Interviewer: What is the target?

Designer: GcvH, the lipoyl-carrying protein of the glycine cleavage system, from a Clostridiaceae bacterium. Every structure and effect on binding here comes from computation, not experiment.

Interviewer: The target sequence is: MAIVKEDLLYTRSHEWVRFADGLATIGITDYARNELGELVFAEAVSSGRRVVPGQSVGAIESVKVAADILSPLTGEIVESRTEIGDELDQLTADPYAVWFVVIRPDHLSELDDLMDAAAYEDFCASEG

The starting minibinder is: QKITIEIIREAYKKFRKAFKKLFKKYKGDPEIRKFLEKLYKRERRKLWKRLRKEYLKAQAARQ

Co-folded model of the target and the binder:
């Protein structure tokens, strides 16, 4: 059973979002990590780039699946975890501790479109 | 020698290093950097397909 953190927001493409101090930190959920299996590659998009919802902020690959990490928000990437490709074991062990990017949102109202933990658990159960 | 997850990860490390050097070499040329970004994505996809195929073939041979 995949771990879901209570104080995060979630997307339908299985990203978690931690919003604190005006910034949104983005990573993959434990559900996504379970579906990927053994990781072979991860990469975060460089800081300084602007994104819109659905635009890639990174990539993650296993022998089963290659997927993009999608921004849920309009904003600027202000921090990128450039070492993430060397942290695949840590990402596997705790995907909530190994983030991809930090975004400064342009429009905080976009957070209202994301799921809380209970809604995300229901969403994952409906897909399973 | 059989392909393993560690061998695949090392192949990706070498791939990233090679492109990192290219991006650094041409950092003053935005047209070449745009081309390198497209090439990087294409070559990464090709590498993924090849390594996945080799990995699955090796797994099937164990069974």
């Amino acid at each position: 059973m995949a771990i879901v953190k209570e104080d995060l927001l979630y997307t339908r493409s299985h990203e978690w979002v931690r919003f604190a101090d005006g910034l949104a930190t983005i990573g993959i959920t434990d559900y996504a990590r379970n579906e990927l299996g053994e990781l072979v590659f991860a990469e975060a998009v460089s800081s300084g780039r602007r994104v819109v919802p659905g635009q890639s902020v990174g990539a993650i690959e296993s022998v089963k699946v290659a997927a993009d990490i999608l921004s849920p928000l309009t904003g600027e990437i202000v921090e990128s975890r450039t070492e993430i490709g060397d942290e695949l074991d840590q990402l596997t062990a705790d995907p909530y501790a190994v983030w991809f990017v930090v975004i400064r949102p342009d429009h905080l109202s976009e957070l209202d479109d994301l799921m809380d933990a209970a809604a995300y658990e229901d969403f994952c159960a409906s897909e399973g | 020698q059989k392909i393993t997850i560690e061998i695949i990860r090392e192949a990706y490390k070498k791939f990233r290093k090679a492109f990192k050097k290219l991006f650094k070499k041409y950092k003053g040329d935005p047209e070449i950097r745009k081309f390198l970004e497209k090439l990087y994505k294409r070559e990464r996809r090709k590498l993924w397909k090849r390594l996945r195929k080799e990995y699955l073939k090796a797994q099937a041979a164990r069974q």

Where does it sit?

Designer: Its two helices cover a patch where the target's Val40, Phe41 and loop residue Val63 offer nonpolar surface among acids, including Glu43, Glu61, Asp86 and Asp89.

Interviewer: The first round is R44K. In the binder's second helix, Arg44 touches the target's Phe41 and forms salt bridges with Glu43 and Glu61. How is the predicted favourability of binding affected?

Designer: It goes down. Lysine keeps Phe41 and Glu61 but loses Glu43, perhaps because its single amino group spans the acids less easily. Arg44 stays.

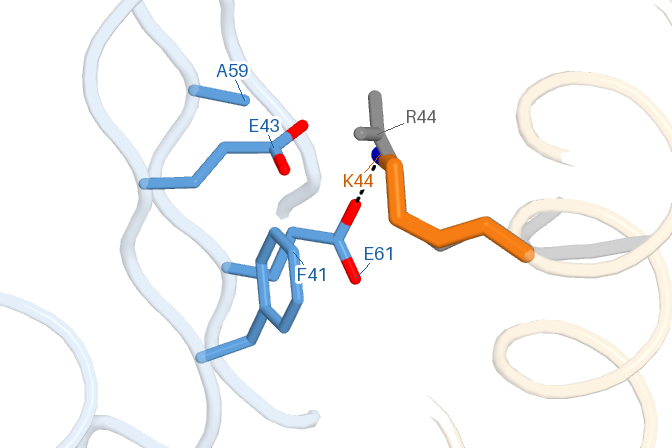
R44K near the target's Phe41, Glu43 and Glu61, with the old side chain gray, the new one orange and target residues blue. Here and below, any dashes link polar atoms that lie close in one sampled model; a bond that most other predictions lack is treated as absent in the text.

Interviewer: Next come I5Q and R52H. Ile5, in the first helix, lies against the target's Glu38 and Val40. Arg52, in the second, touches Val63 and hydrogen-bonds to its backbone. Is this variant predicted to bind more strongly?

Designer: No, it appears comparable. Gln5 trades Val40 for a hydrogen bond to the target's Leu39 backbone. His52 keeps the backbone bond and, along with the binder's Tyr55, meets the target's Lys64. Gains may offset losses, and neither substitution is kept.

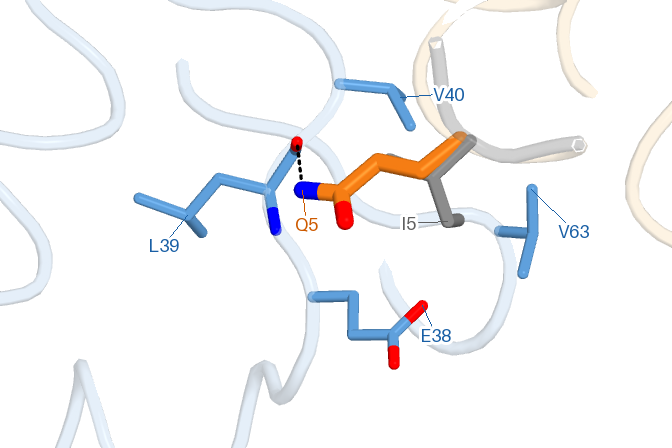
I5Q beside the target's Glu38, Leu39 and Val40.

Interviewer: Now I8L with R52A. The binder's Ile8 rests on the target's Val40, while Arg52 holds Val63. Is binding expected to be weaker or stronger?

Designer: Much weaker, with no reliable placement of the binder. Alanine lacks arginine's reach, and leucine may fit Val40 differently, but I can't separate their effects. Both are dropped.

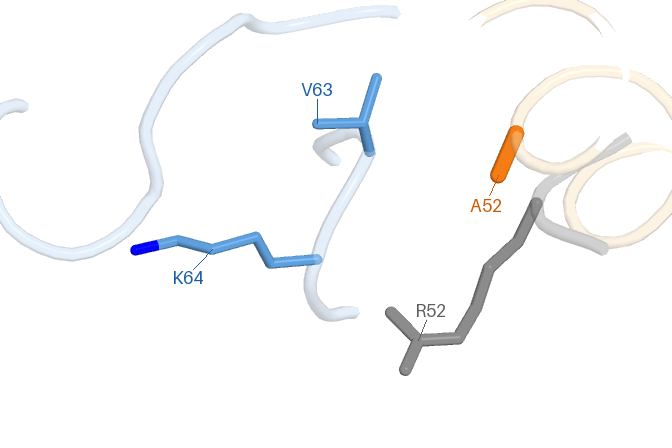
R52A near the target's Val63 and Lys64.

Interviewer: Take Y40Q with R44L. The binder's Tyr40 lies against the target's Glu43 and hydrogen-bonds to it, and Arg44 bridges Glu43 and Glu61. How would these change the modelled interaction?

Designer: They would weaken it greatly, leaving the binding arrangement uncertain. Leucine cannot form salt bridges, and glutamine lacks the ring, so losing hold of those acids is a plausible cause. The starting design stands.

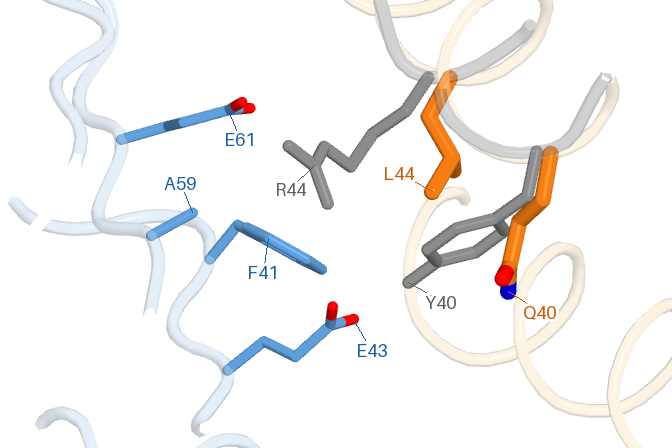
R44L and Y40Q laid onto the earlier pose, near the target's Phe41, Glu43 and Glu61.

Interviewer: What about R52Y alone, replacing the arginine at the target's Val63? What happens to the computed favourability of binding?

Designer: It falls sharply, and no dependable pose emerges. A bulky, rigid ring may fit this loop poorly, though there are no trustworthy contacts to check. Arg52 stays.

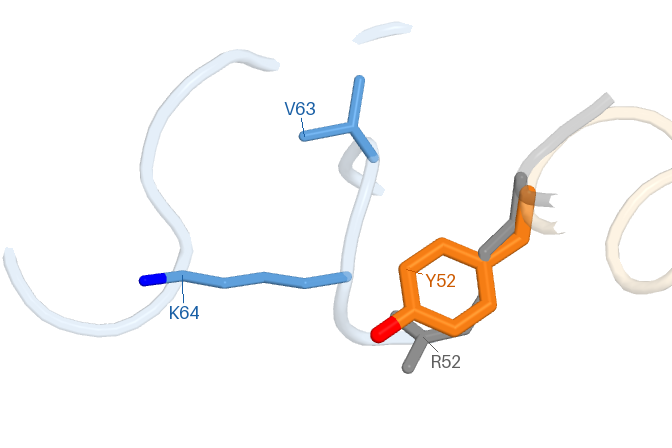
R52Y near the target's Val63 and Lys64.

Interviewer: I8Y puts a ring where isoleucine meets the target's Val40. Is that predicted to bind more strongly?

Designer: No, it appears to bind more weakly. Tyrosine keeps Val40 and also reaches Val63, so the contacts don't explain the loss. The spot may prefer a compact side chain, and Ile8 remains.

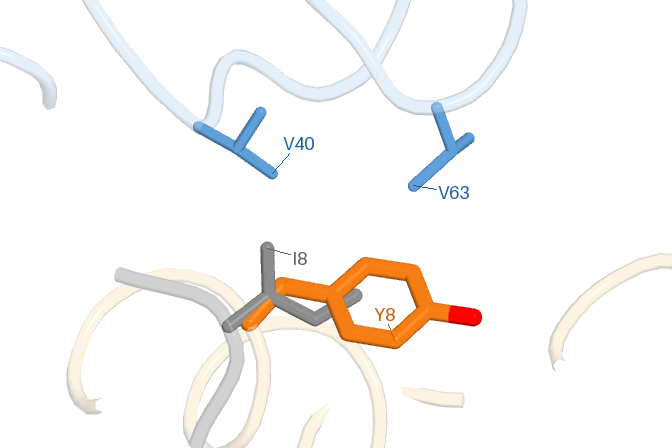
I8Y with the target's Val40 and Val63.

Interviewer: Then W48R. Trp48, in the second helix, covers the target's Glu61, Val65 and Ala66 and hydrogen-bonds to the Ser62 backbone. Weaker or stronger in the prediction?

Designer: Stronger, making this the best design so far. Arginine gives up Val65 but keeps Ala66 and Ser62, adding a salt bridge with Glu61 and a hydrogen bond to the Val63 backbone. A positive hydrogen-bond donor probably suits an acid beside exposed loop backbone better than a largely nonpolar ring does.

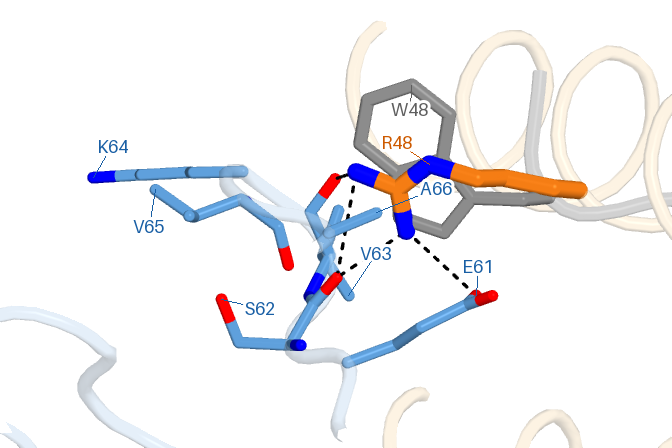
W48R beside the target's Glu61, Ser62, Val63, Val65 and Ala66.

Interviewer: On that background, R44K is paired with K46E. Arg44 contacts the target's Phe41, Glu43 and Glu61, while the binder's Lys46 has no lasting target contact. How would the pair change the predicted interaction?

Designer: It would strengthen it, so both join W48R in the best design so far. Lys44 again keeps Phe41 and Glu61 and loses Glu43, and Glu46 makes no regular contact. Since R44K alone was unfavourable earlier, the contacts don't explain this. Glu46 might ease repulsion within a very positive helix, or Arg48 might change what position 44 needs. Neither substitution can take the credit alone.

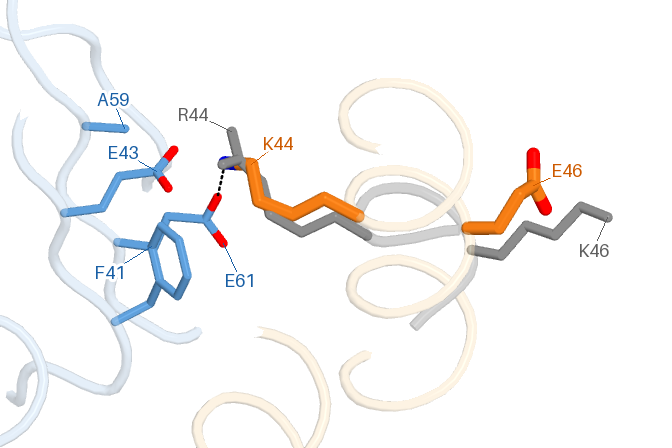
R44K and K46E, with the target's Phe41, Glu43 and Glu61.

Interviewer: Next are E43D and R52I. The binder's own Glu43 has no consistent target contact, and Arg52 hydrogen-bonds to the target's Val63 backbone. How is predicted favourability affected?

Designer: It is essentially unaffected. Asp43 also stays clear of the target, while Ile52 replaces the hydrogen bond with nonpolar contact to Val63, which may compensate. Neither is carried forward.

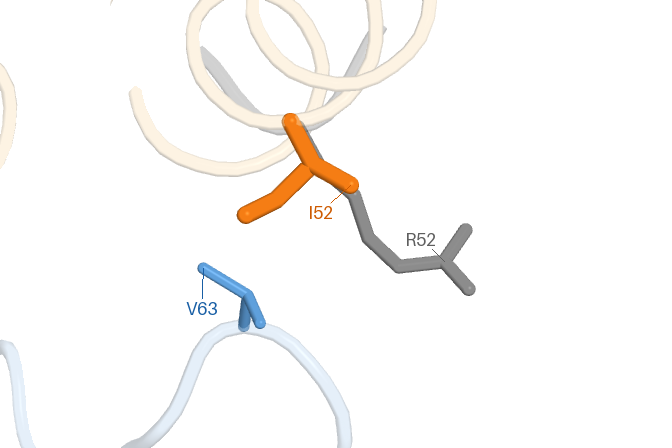
R52I beside the target's Val63.

Interviewer: In the first helix, Arg16 touches the target's Phe41 and Gly85 and forms a salt bridge with Asp86. Is R16K predicted to bind more strongly?

Designer: No, it appears comparable. Lysine leaves those partners and pairs with the target's Glu43, so one acid seems able to stand in for another. Arg16 is retained.

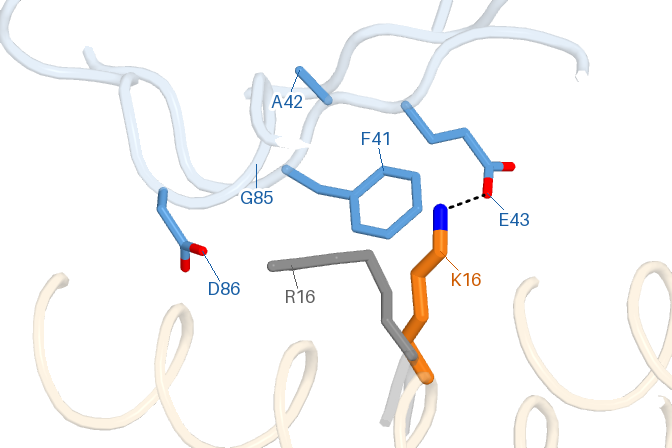
R16K among the target's Phe41, Glu43, Gly85 and Asp86.

Interviewer: R16E reverses the charge of that same Asp86 partner. Is the expected binding weaker or stronger?

Designer: Far weaker. Glu16 touches Phe41 but sits close to the target's Glu43, and their like charges probably repel. Elsewhere, the binder's Tyr40 loses that Glu43 and its Glu37 loses a salt bridge with the target's Arg49, although Arg48 gains a hydrogen bond to the Lys64 backbone. The substitution is dropped.

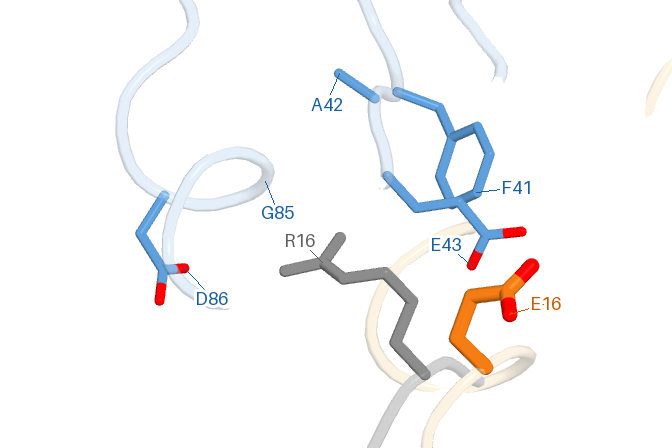
R16E near the target's Phe41, Glu43 and Asp86.

Interviewer: Consider Y40P with R48S. The binder's Tyr40 holds the target's Glu43, and Arg48 engages Glu61, Ala66 and the backbone of Ser62 and Val63. How would they change the modelled interaction?

Designer: They would weaken it severely, and the binder finds no convincing position. Proline tends to disrupt helices, and serine is short and uncharged. Either could be responsible, and neither is kept.

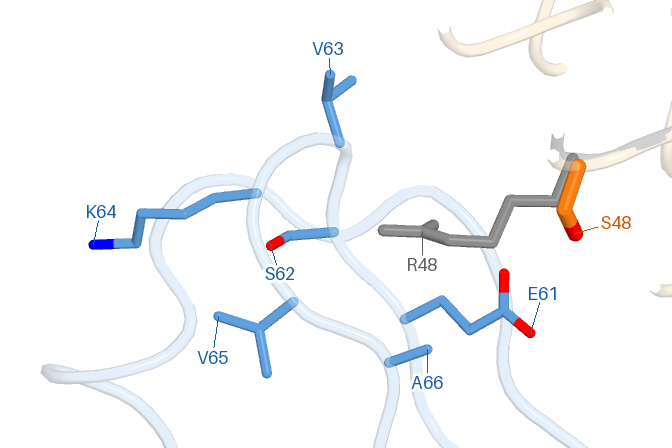
R48S laid onto the earlier pose, beside the target's Glu61 through Ala66.

Interviewer: R16Y puts an aromatic ring in place of the arginine contacting the target's Phe41, Gly85 and Asp86. What happens to computed favourability?

Designer: It stays about level. Tyr16 lies against the target's Phe41 and Glu43, and the binder's Tyr12 makes added contact with Glu61. Packing may make up for the lost salt bridge, so positive charge seems optional here. Arg16 stays.

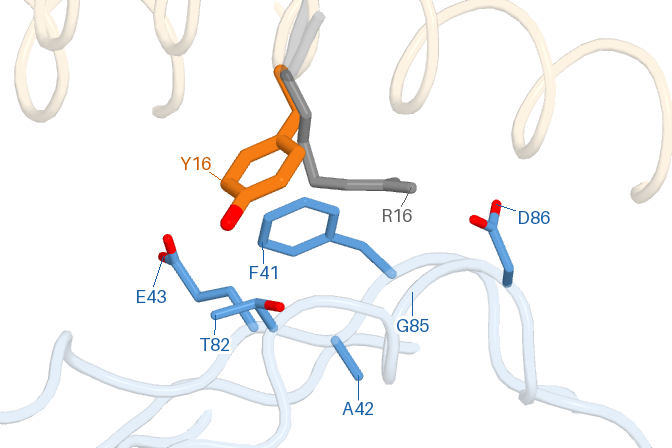
R16Y among the target's Phe41, Glu43, Gly85 and Asp86.

Interviewer: One helical turn away, the binder's Tyr12 sits against the target's Val40 and Phe41 and hydrogen-bonds to Glu61. Is Y12R predicted to bind more strongly?

Designer: No, it appears weaker. Arg12 keeps Phe41 and forms a salt bridge with Glu61, but loses Val40. The binder's Lys44 loses Glu61, Arg48 loses Ser62 and Ile5 loses Glu38, though Arg52 gains packing with Val63. Another positive group probably competes for an acid that already has partners. Tyr12 remains.

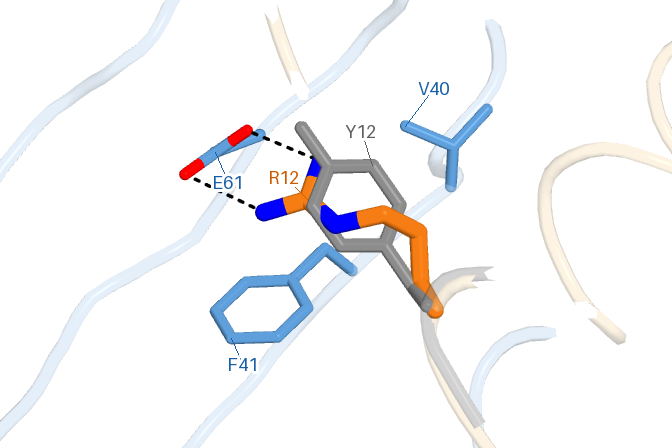
Y12R with the target's Val40, Phe41 and Glu61.

Interviewer: E10R changes a first-helix glutamate that has no persistent target contact. Weaker or stronger, as predicted?

Designer: Neither. Arginine doesn't engage the target either, so extra positive charge seems to offer little without a nearby partner. Glu10 stays.

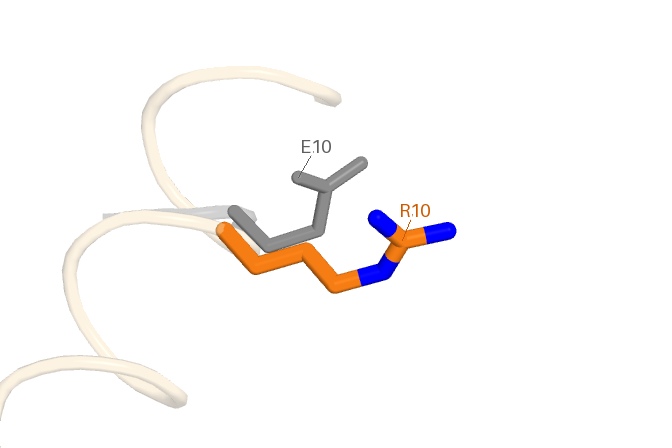
E10R, with no target residue close enough to be drawn.

Interviewer: How would R48Y change the predicted interaction, given arginine's contacts with the target's Glu61, Ser62, Val63 and Ala66?

Designer: It would weaken it greatly. Tyrosine touches Glu61 and Ala66 and hydrogen-bonds to the backbone of Ser62 and Val65, but the salt bridge and the Val63 bond are gone. As with tryptophan, a neutral ring seems a poorer match for this spot, so Arg48 stays.

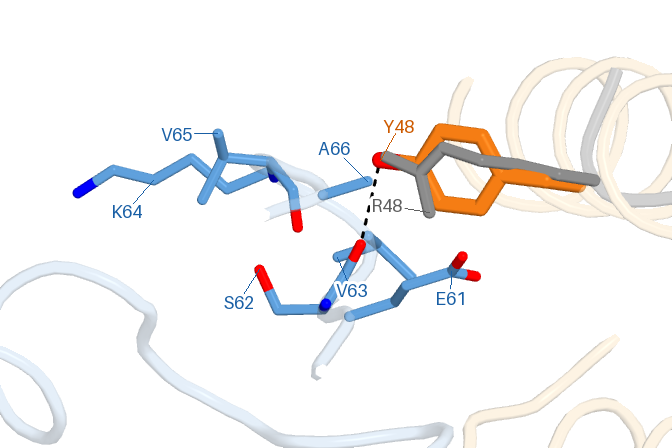
R48Y beside the target's Glu61, Ser62, Val63, Val65 and Ala66.

Interviewer: R16N puts an amide where arginine meets the target's Phe41, Gly85 and Asp86. How is the predicted favourability of binding affected?

Designer: It goes down. Asparagine only grazes the target's Glu43. It probably lacks the reach that lets arginine, lysine and tyrosine find partners, and it isn't kept.

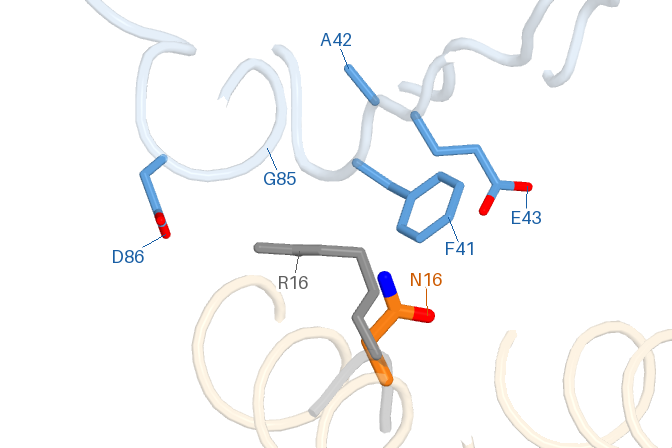
R16N near the target's Phe41, Glu43 and Asp86.

Interviewer: Now Y12F with R48F. Tyr12 contacts the target's Val40, Phe41 and Glu61, and Arg48 holds Glu61 and the adjoining loop. Is this variant predicted to bind more strongly?

Designer: No, it appears far weaker. Phe12 keeps Val40 and Phe41, and Phe48 touches Glu61 and Ser62, but neither side chain can hydrogen-bond. Depriving Glu61 and the loop of these polar partners is the likely cost, though I can't divide it between the substitutions. Both are dropped.

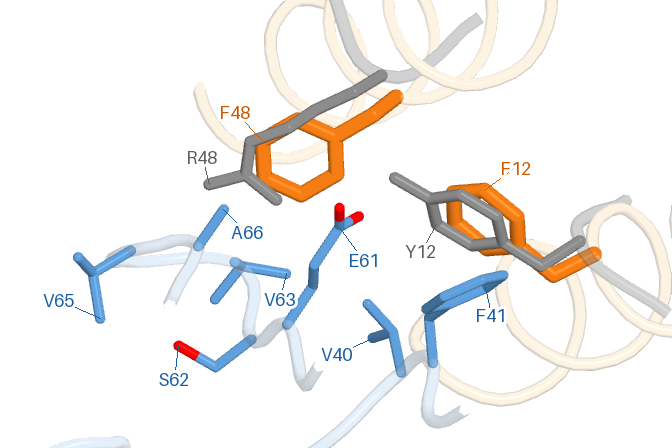
R48F and Y12F with the target's Val40, Phe41, Glu61 and Ser62.

Interviewer: Which design is best overall?

Designer: The one carrying R44K, K46E and W48R. It is predicted to bind far better than the start, with a confidently modelled interface.

Its sequence is: QKITIEIIREAYKKFRKAFKKLFKKYKGDPEIRKFLEKLYKREKRELRKRLRKEYLKAQAARQ

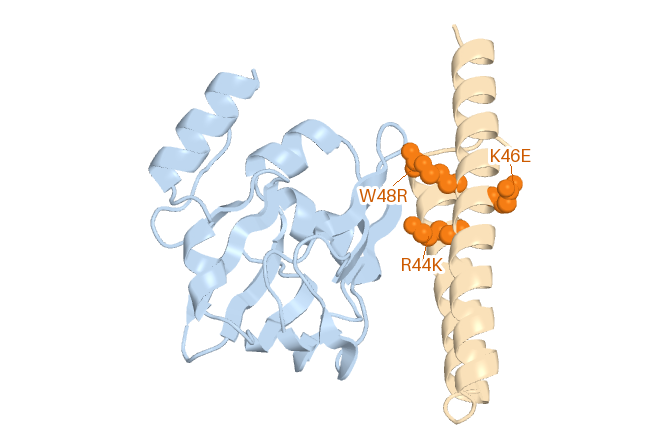
The final complex, with the target pale blue, the binder pale orange and the side chains that differ from the start as orange spheres.

Interviewer: What does this target want from a binder?

Designer: The predictions favour nonpolar cover for the target's Val40 and Phe41, with well-placed partners for the surrounding acids. The clearest preference is arginine at binder position 48, reaching Glu61 and the loop backbone. Tyrosine at 12 combines packing with a hydrogen bond to Glu61, and compact isoleucine suits 8. Position 44 carries a positive side chain, with lysine favoured only alongside Glu46 and Arg48. Position 16 accepts arginine, lysine or tyrosine. At 52, histidine and isoleucine were tolerated in paired substitutions.

The binder's Tyr40 holds the target's Glu43, Arg9 pairs with Asp89, Glu37 pairs with Arg49, and Ile5 and Tyr55 add packing, though none of these was varied alone. The predictions argue against rings replacing Arg48, tyrosine at 8 or 52, arginine at 12, and an acidic or short side chain at 16.